# Single edits to a nanobody against a Mur ligase C-terminal domain-containing protein

A leucine stood out in the target site, an oily side chain surrounded mostly by charged residues and glycines. The target was a Mur ligase C-terminal domain-containing protein from an unclassified Gemmatimonadota bacterium, possibly just one domain of it, and the binder was a 114-residue nanobody. All structures and binding effects here were predicted by a model, and none is an experimental result.

Target sequence: MPGRFDVRGRWIFDVAHNPDGARVLADTLREFDPPHPRRALVGVLGDKDYLGMIDCLTPAVDSFVFTLPDTAPERRRWDLGRLERELGGGGLAVSHEFEPQFERALERVQYDAATVIVTGSFHTVGDALARLPGFAPVG

Starting nanobody: QVQLVESGGGLVQAEGSLRLSCLVSGDIFDVSLLGWYRQAPGKQREFVARITSYGSIGYADSVRGRFTISKDNSKKTLYLQMGSLQPEDTAVYYCRLVPGDDYWGQGTQVTVSS

Co-folded model of the target and the binder:
């Protein structure tokens, strides 16, 4: 099971799903000081304090890709339309994009990234690891 | 109907302090994302601070450490305590209630003299 601050090459996987977990992740990123650009793939369940998470993580990353993990229960899926409205009016200063198709989001987050952070839920980390052949049980 | 009424603005000297209030009418205060935005003359409206219904707080980098957002659910009032004010903080300050951009107050003027 993927855990917290799981470093695999340029990838960092963290199952944080609340602001406290995101704060620890952000603090650890500052201490670890991985190379920029740091791009975060974030998929959070809709019933979590996801704005609190994003706010905690923002100082430690250069951009976000917000997505929907494929394995998340349907009733708890993040509403990215609502997130877009909530972040409107400059409510998030760092670059970000909304990509509901997980495979496309995973591709987009890698573009020009020196460090890729995958976080926001157990589902998001699990779905990323399942789709990234270098991180399946074979190397 | 949801209405937002800001108060507490005014003229203050640099390094001074001011507290803004926003009274929210309606039953959705406790479950809403609440925030402060500001707009200086000739500039776009910019984010200042937010507090989620879970109590998590976010700030714009330009005000972090100087401003404090808080709320009182019993009074349905959102606050912004502004300290160490600088002339660059001069703006009309607006409170915002999400889910929509249509829930904005009319604004309160804050002017910081040098």
């Amino acid at each position: 099971m993927p855990g917290r601050f799981d470093v695999r090459g340029r990838w960092i996987f963290d199952v944080a799903h609340n602001p406290d977990g995101a704060r620890v992740l952000a603090d650890t990123l500052r201490e670890f000081d991985p190379p920029h650009p740091r791009r975060a793939l974030v998929g959070v369940l809709g019933d979590k304090d996801y704005l609190g998470m994003i706010d905690c993580l923002t100082p430690a990353v250069d951009s976000f890709v917000f997505t929907l993990p494929d394995t998340a229960p349907e009733r708890r899926r993040w509403d990215l339309g609502r997130l877009e409205r909530e972040l409107g009016g400059g409510g998030l200063a760092v670059s970000h994009e909304f990509e509901p198709q997980f495979e496309r989001a995973l591709e987009r987050v890698q573009y020009d990234a020196a460090t890729v952070i995958v976080t926001g839920s157990f589902h998001t980390v699990g779905d990323a690891l399942a789709r990234l052949p270098g991180f399946a049980p074979v190397g | 109907q949801v209405q937002l009424v800001e108060s507490g603005g005014g003229l203050v000297q640099a390094e001074g302090s001011l507290r803004l209030s926003c009274l929210v009418s309606g039953d959705i205060f406790d479950v809403s994302l609440l925030g402060w935005y500001r707009q200086a003359p000739g500039k776009q409206r910019e984010f200042v601070a937010r507090i989620t219904s879970y109590g998590s707080i976010g700030y714009a980098d330009s005000v972090r450490g100087r401003f404090t957002i808080s709320k009182d659910n019993s009074k349905k009032t959102l606050y912004l305590q502004m300290g160490s004010l600088q002339p660059e903080d001069t703006a009309v300050y607006y409170c915002r209630l999400v889910p929509g951009d249509d829930y904005w107050g009319q604004g309160t003027q804050v002017t910081v003299s040098s």

Residues were numbered sequentially along each chain, not by an antibody scheme. In the starting model, the nanobody's CDR2 lay against the target's D47 to D49 loop and helical D55, while CDR1 touched the leucine, L51. CDR3 met target R85 and E86, and the framework met the glycine loop from G88 to G91. Each mutant was compared with the incumbent, the best design up to that point.

## 1. L to F at position 33

The nanobody's L33, in CDR1, rested against target L51 and E86. With phenylalanine there, the mutant came out far behind in the prediction. It could not be placed reliably on the target, perhaps because the rigid ring needed more room than this spot offered.

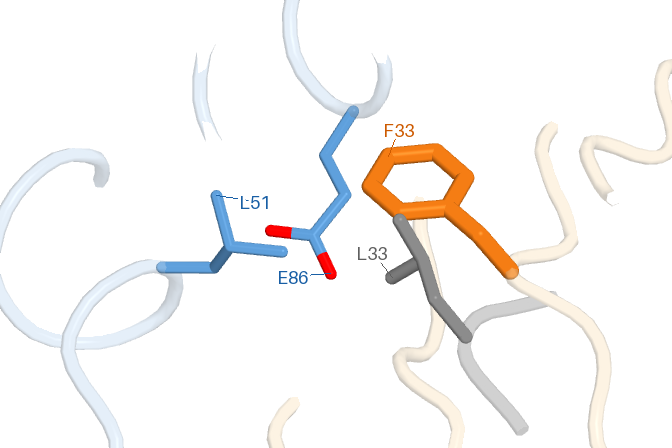
L to F at position 33 beside target L51 and E86, with the old side chain gray, the new one orange and target residues blue. The close-ups each come from a single predicted structure, whose polar contacts are dashed; the description keeps to bonds found in a majority of the models.

## 2. L to N at position 33

The same leucine, lying against target L51 and E86, became asparagine. This mutant was superior by the score and became the incumbent.

N33 kept the L51 contact and hydrogen-bonded to E86. A compact amide probably suited a spot bordered by both a hydrocarbon and a carboxylate. Framework contacts changed too: Y37 left target G88 and G89 for G90 and G91, and F47 gained a backbone-to-backbone hydrogen bond with G90. The gain therefore could not be assigned to the E86 bond alone.

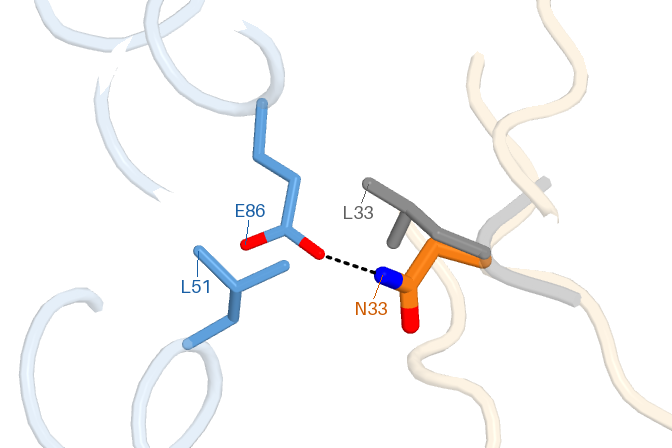
L to N at position 33, with target L51 and E86.

## 3. Y to D at position 54

In CDR2, Y54 hydrogen-bonded to the backbone of target D47 and leaned on K48 and D49. The aspartate mutant was markedly inferior by the score and had no dependable binding pose. The edit removed a broad ring and put negative charge near two target aspartates, and either change could have been responsible.

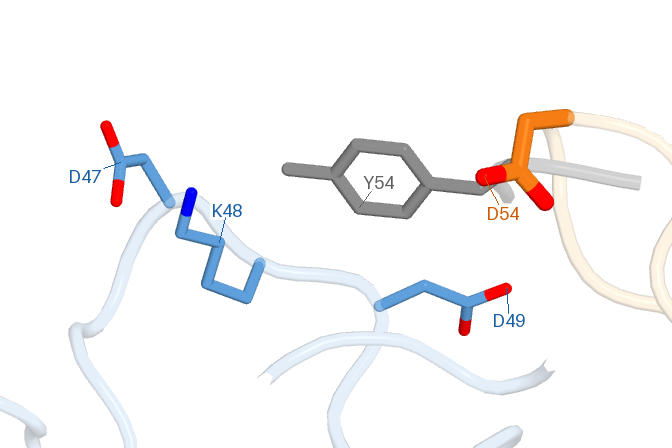
Y to D at position 54, overlaid on the incumbent's pose, with target D47, K48 and D49.

## 4. R to L at position 50

R50 of CDR2 formed a salt bridge with target D55, hydrogen-bonded to the G91 backbone and lay against L51 and D55. Leucine left the design far behind in the prediction, with its placement uncertain. A hydrocarbon side chain could supply neither polar interaction, which likely cost a link between the helix and the glycine loop.

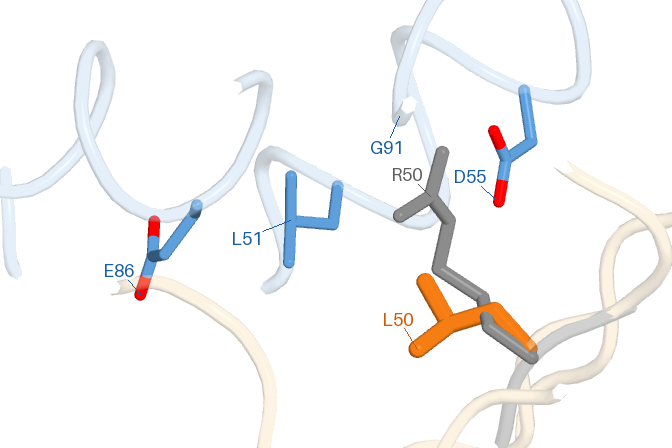
R to L at position 50, overlaid on the incumbent's pose, with target L51, D55, E86 and G91.

## 5. T to A at position 52

The nanobody's T52, also in CDR2, hydrogen-bonded to target D49 and touched both D49 and L51. By the score, alanine was much inferior. No convincing complex emerged, plausibly because alanine lacked both the hydroxyl for D49 and the reach to meet L51.

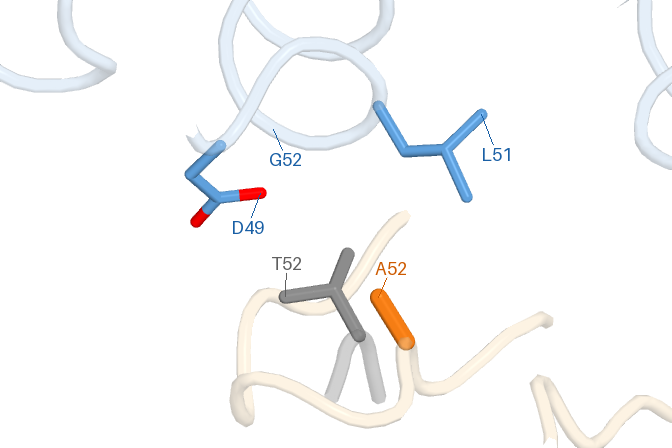
T to A at position 52, with target D49, L51 and G52.

## 6. N to Y at position 33

The incumbent's N33 touched target L51 and hydrogen-bonded to E86. The tyrosine mutant came out behind by a wide margin in the prediction.

Y33 still touched L51, but the E86 bond was gone and the pose shifted. Framework Y37 lost its contacts with target G90 and G91, and F47 lost its bond to G90. As with phenylalanine, the ring was probably too bulky.

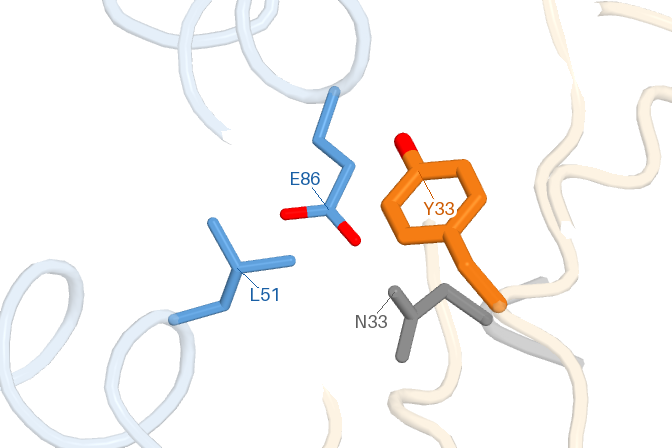
N to Y at position 33, with target L51 and E86.

## 7. R to Q at position 50

Glutamine replaced the arginine that paired with target D55, bonded to the G91 backbone and touched L51. The result was far inferior by the score, and the model settled on no trustworthy pose. Glutamine can donate hydrogen bonds but is shorter and neutral. Together with the leucine mutant, this suggested a need for arginine's charge, its reach or both.

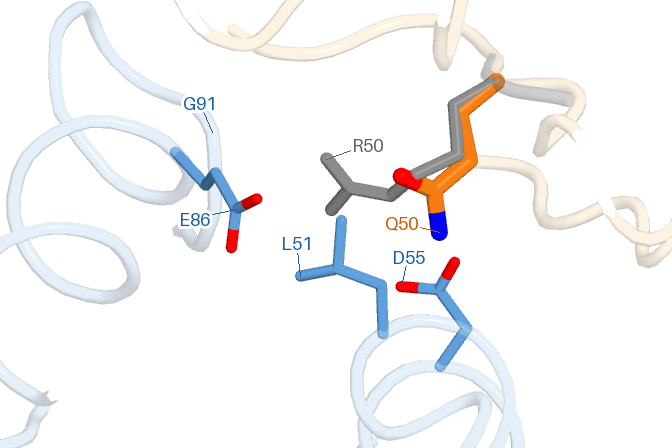
R to Q at position 50, overlaid on the incumbent's pose, with target L51, D55, E86 and G91.

## 8. T to D at position 52

Aspartate took the place of the threonine that bonded to target D49 and touched L51. In the prediction this mutant finished far behind, without a reliable pose. A carboxylate would be expected to repel D49 and to make a poor neighbor for L51.

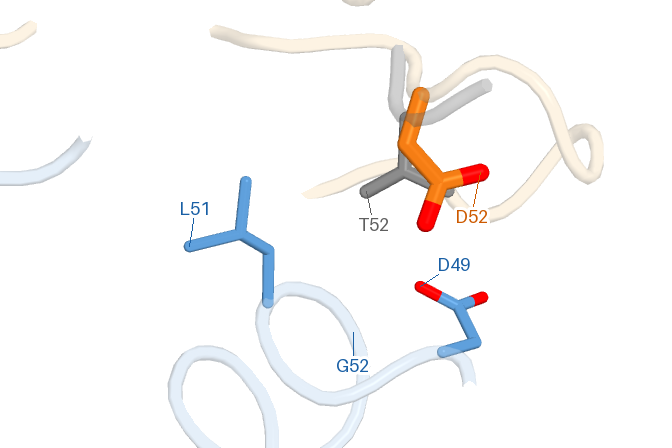
T to D at position 52, overlaid on the incumbent's pose, with target D49, L51 and G52.

## 9. N to K at position 33

N33, in contact with target L51 and bonded to E86, was changed to lysine. The score rated the mutant greatly inferior, and its position on the target was unresolved. Although lysine could in principle pair with E86, its length may have been the obstacle, since only the more compact leucine and asparagine had been accommodated here.

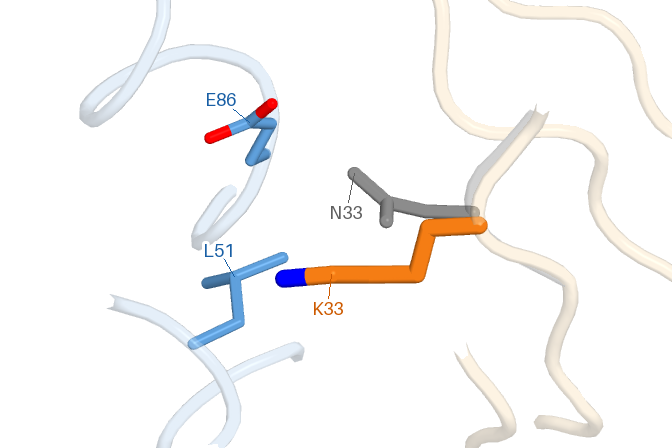
N to K at position 33, overlaid on the incumbent's pose, with target L51 and E86.

## 10. G to P at position 100

G100, in CDR3, used its backbone to hydrogen-bond to target R85. With proline, the design came out ahead in the prediction, and the edit was carried forward alongside N33.

P100 only grazed R85, while the neighboring P99 traded a backbone hydrogen bond to target R82 for a packing contact with it. These contacts did not explain the gain. Proline may have helped by stiffening the loop in a suitable shape.

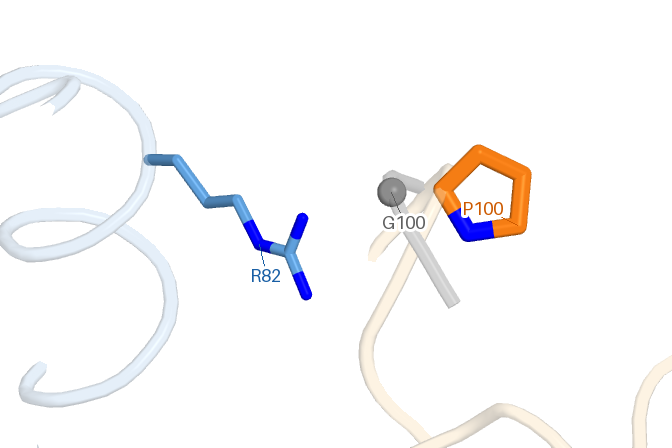
G to P at position 100, with target R82.

## 11. T to N at position 52

In this incumbent, T52 hydrogen-bonded to target D49 and rested on L51. The asparagine mutant proved far inferior by the score.

N52 kept a bond to D49 but no longer touched L51. The nanobody's N33 also lost L51, and its R96 lost a hydrogen bond to the E86 backbone. Bonding to D49 was apparently not enough. All three replacements pointed to the value of threonine's small branched shape, with a hydroxyl and a methyl together.

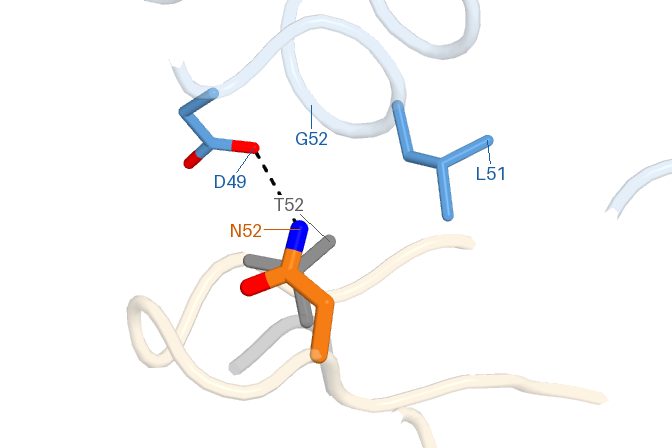
T to N at position 52, with target D49, L51 and G52.

## 12. V to M at position 31

V31, in CDR1, had no consistent contact with the target. Methionine came out about level in the prediction, so the incumbent stayed. M31 made no lasting contact either, suggesting that this position lay outside the interface.

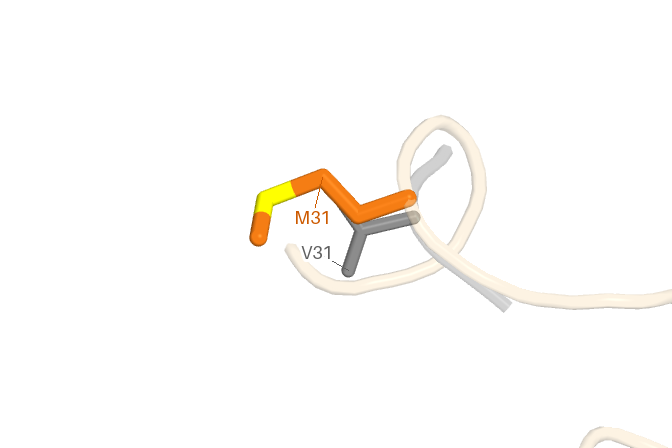
V to M at position 31, with no target residue near enough to draw.

## 13. G to D at position 58

The nanobody's G58, in CDR2, only brushed target D55. Aspartate put the mutant far behind in the prediction and left no credible pose. It probably brought crowding and like charge close to D55, the salt-bridge partner of the nanobody's R50.

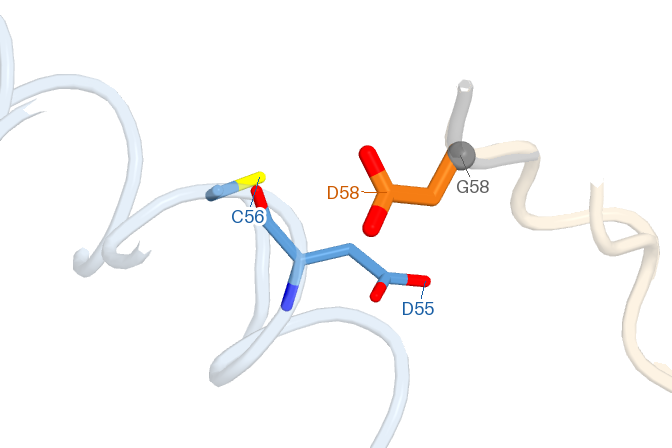
G to D at position 58, overlaid on the incumbent's pose, with target D55 and C56.

## 14. P to S at position 99

P99 of CDR3 lay against target R82. The serine mutant was superior by the score and took over as the incumbent, retaining N33 and P100.

S99 touched target E86 and hydrogen-bonded to it. Meanwhile N33 lost its own bond to E86, and Y37 lost contact with G90 and G91. Serine may have offered E86 a better-placed donor, though the simultaneous changes left the cause uncertain.

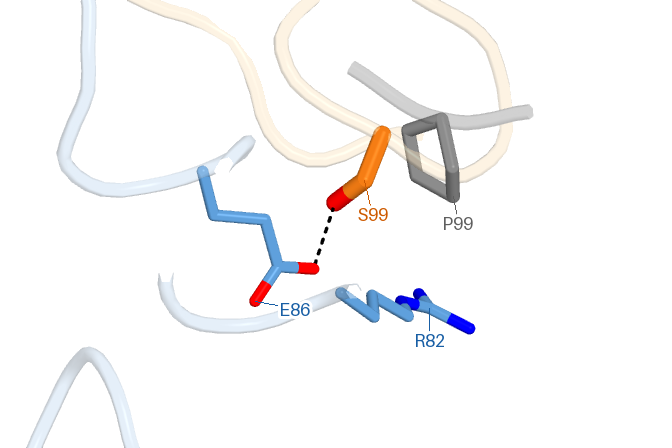
P to S at position 99, with target R82 and E86.

## 15. V to M at position 31

This edit was tried again, now with S99 present and V31 still making no regular target contact. By the score the mutant was roughly equal to the incumbent, and it was not kept. M31 again found no stable partner, consistent with a position away from the site.

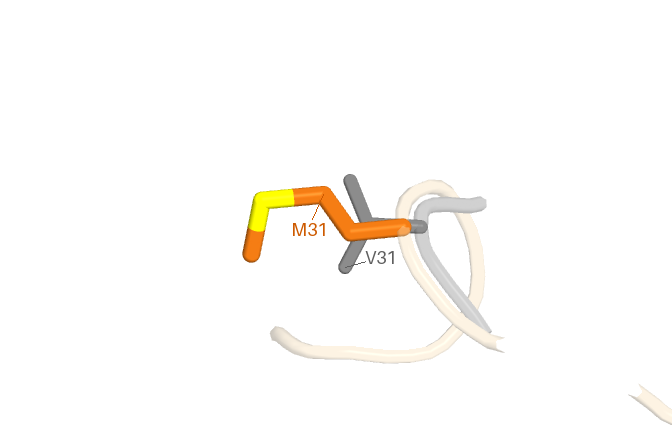
V to M at position 31 in the S99 design, with no target residue near enough to draw.

## What this target wants from a binder

The best design overall was mutant 14, carrying L to N at position 33, P to S at position 99 and G to P at position 100. It came out far ahead of the starting nanobody in the prediction, with a confidently modelled interface.

Final nanobody: QVQLVESGGGLVQAEGSLRLSCLVSGDIFDVSNLGWYRQAPGKQREFVARITSYGSIGYADSVRGRFTISKDNSKKTLYLQMGSLQPEDTAVYYCRLVSPDDYWGQGTQVTVSS

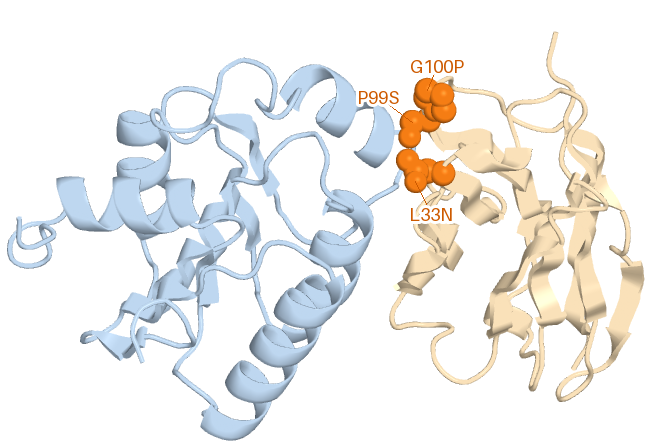
The whole final complex, with the target pale blue, the nanobody pale orange and the side chains that differ from the start as orange spheres.

The predictions favored keeping CDR2 intact: a long, positive arginine at 50 for target D55 and G91, threonine at 52 for D49 and L51, and tyrosine at 54 along D47 to D49. They also favored compact asparagine at 33 beside L51, serine at 99 as a hydrogen-bond donor to E86, and proline at 100. The nanobody's F47, S56, R96 and V98 completed the modelled interface but were never varied.

The predictions disfavored aromatic rings or lysine at 33, shorter neutral residues at 50, and alanine or asparagine at 52. They also went against aspartate at 52, 54 or 58, each of which faced an acidic part of the target.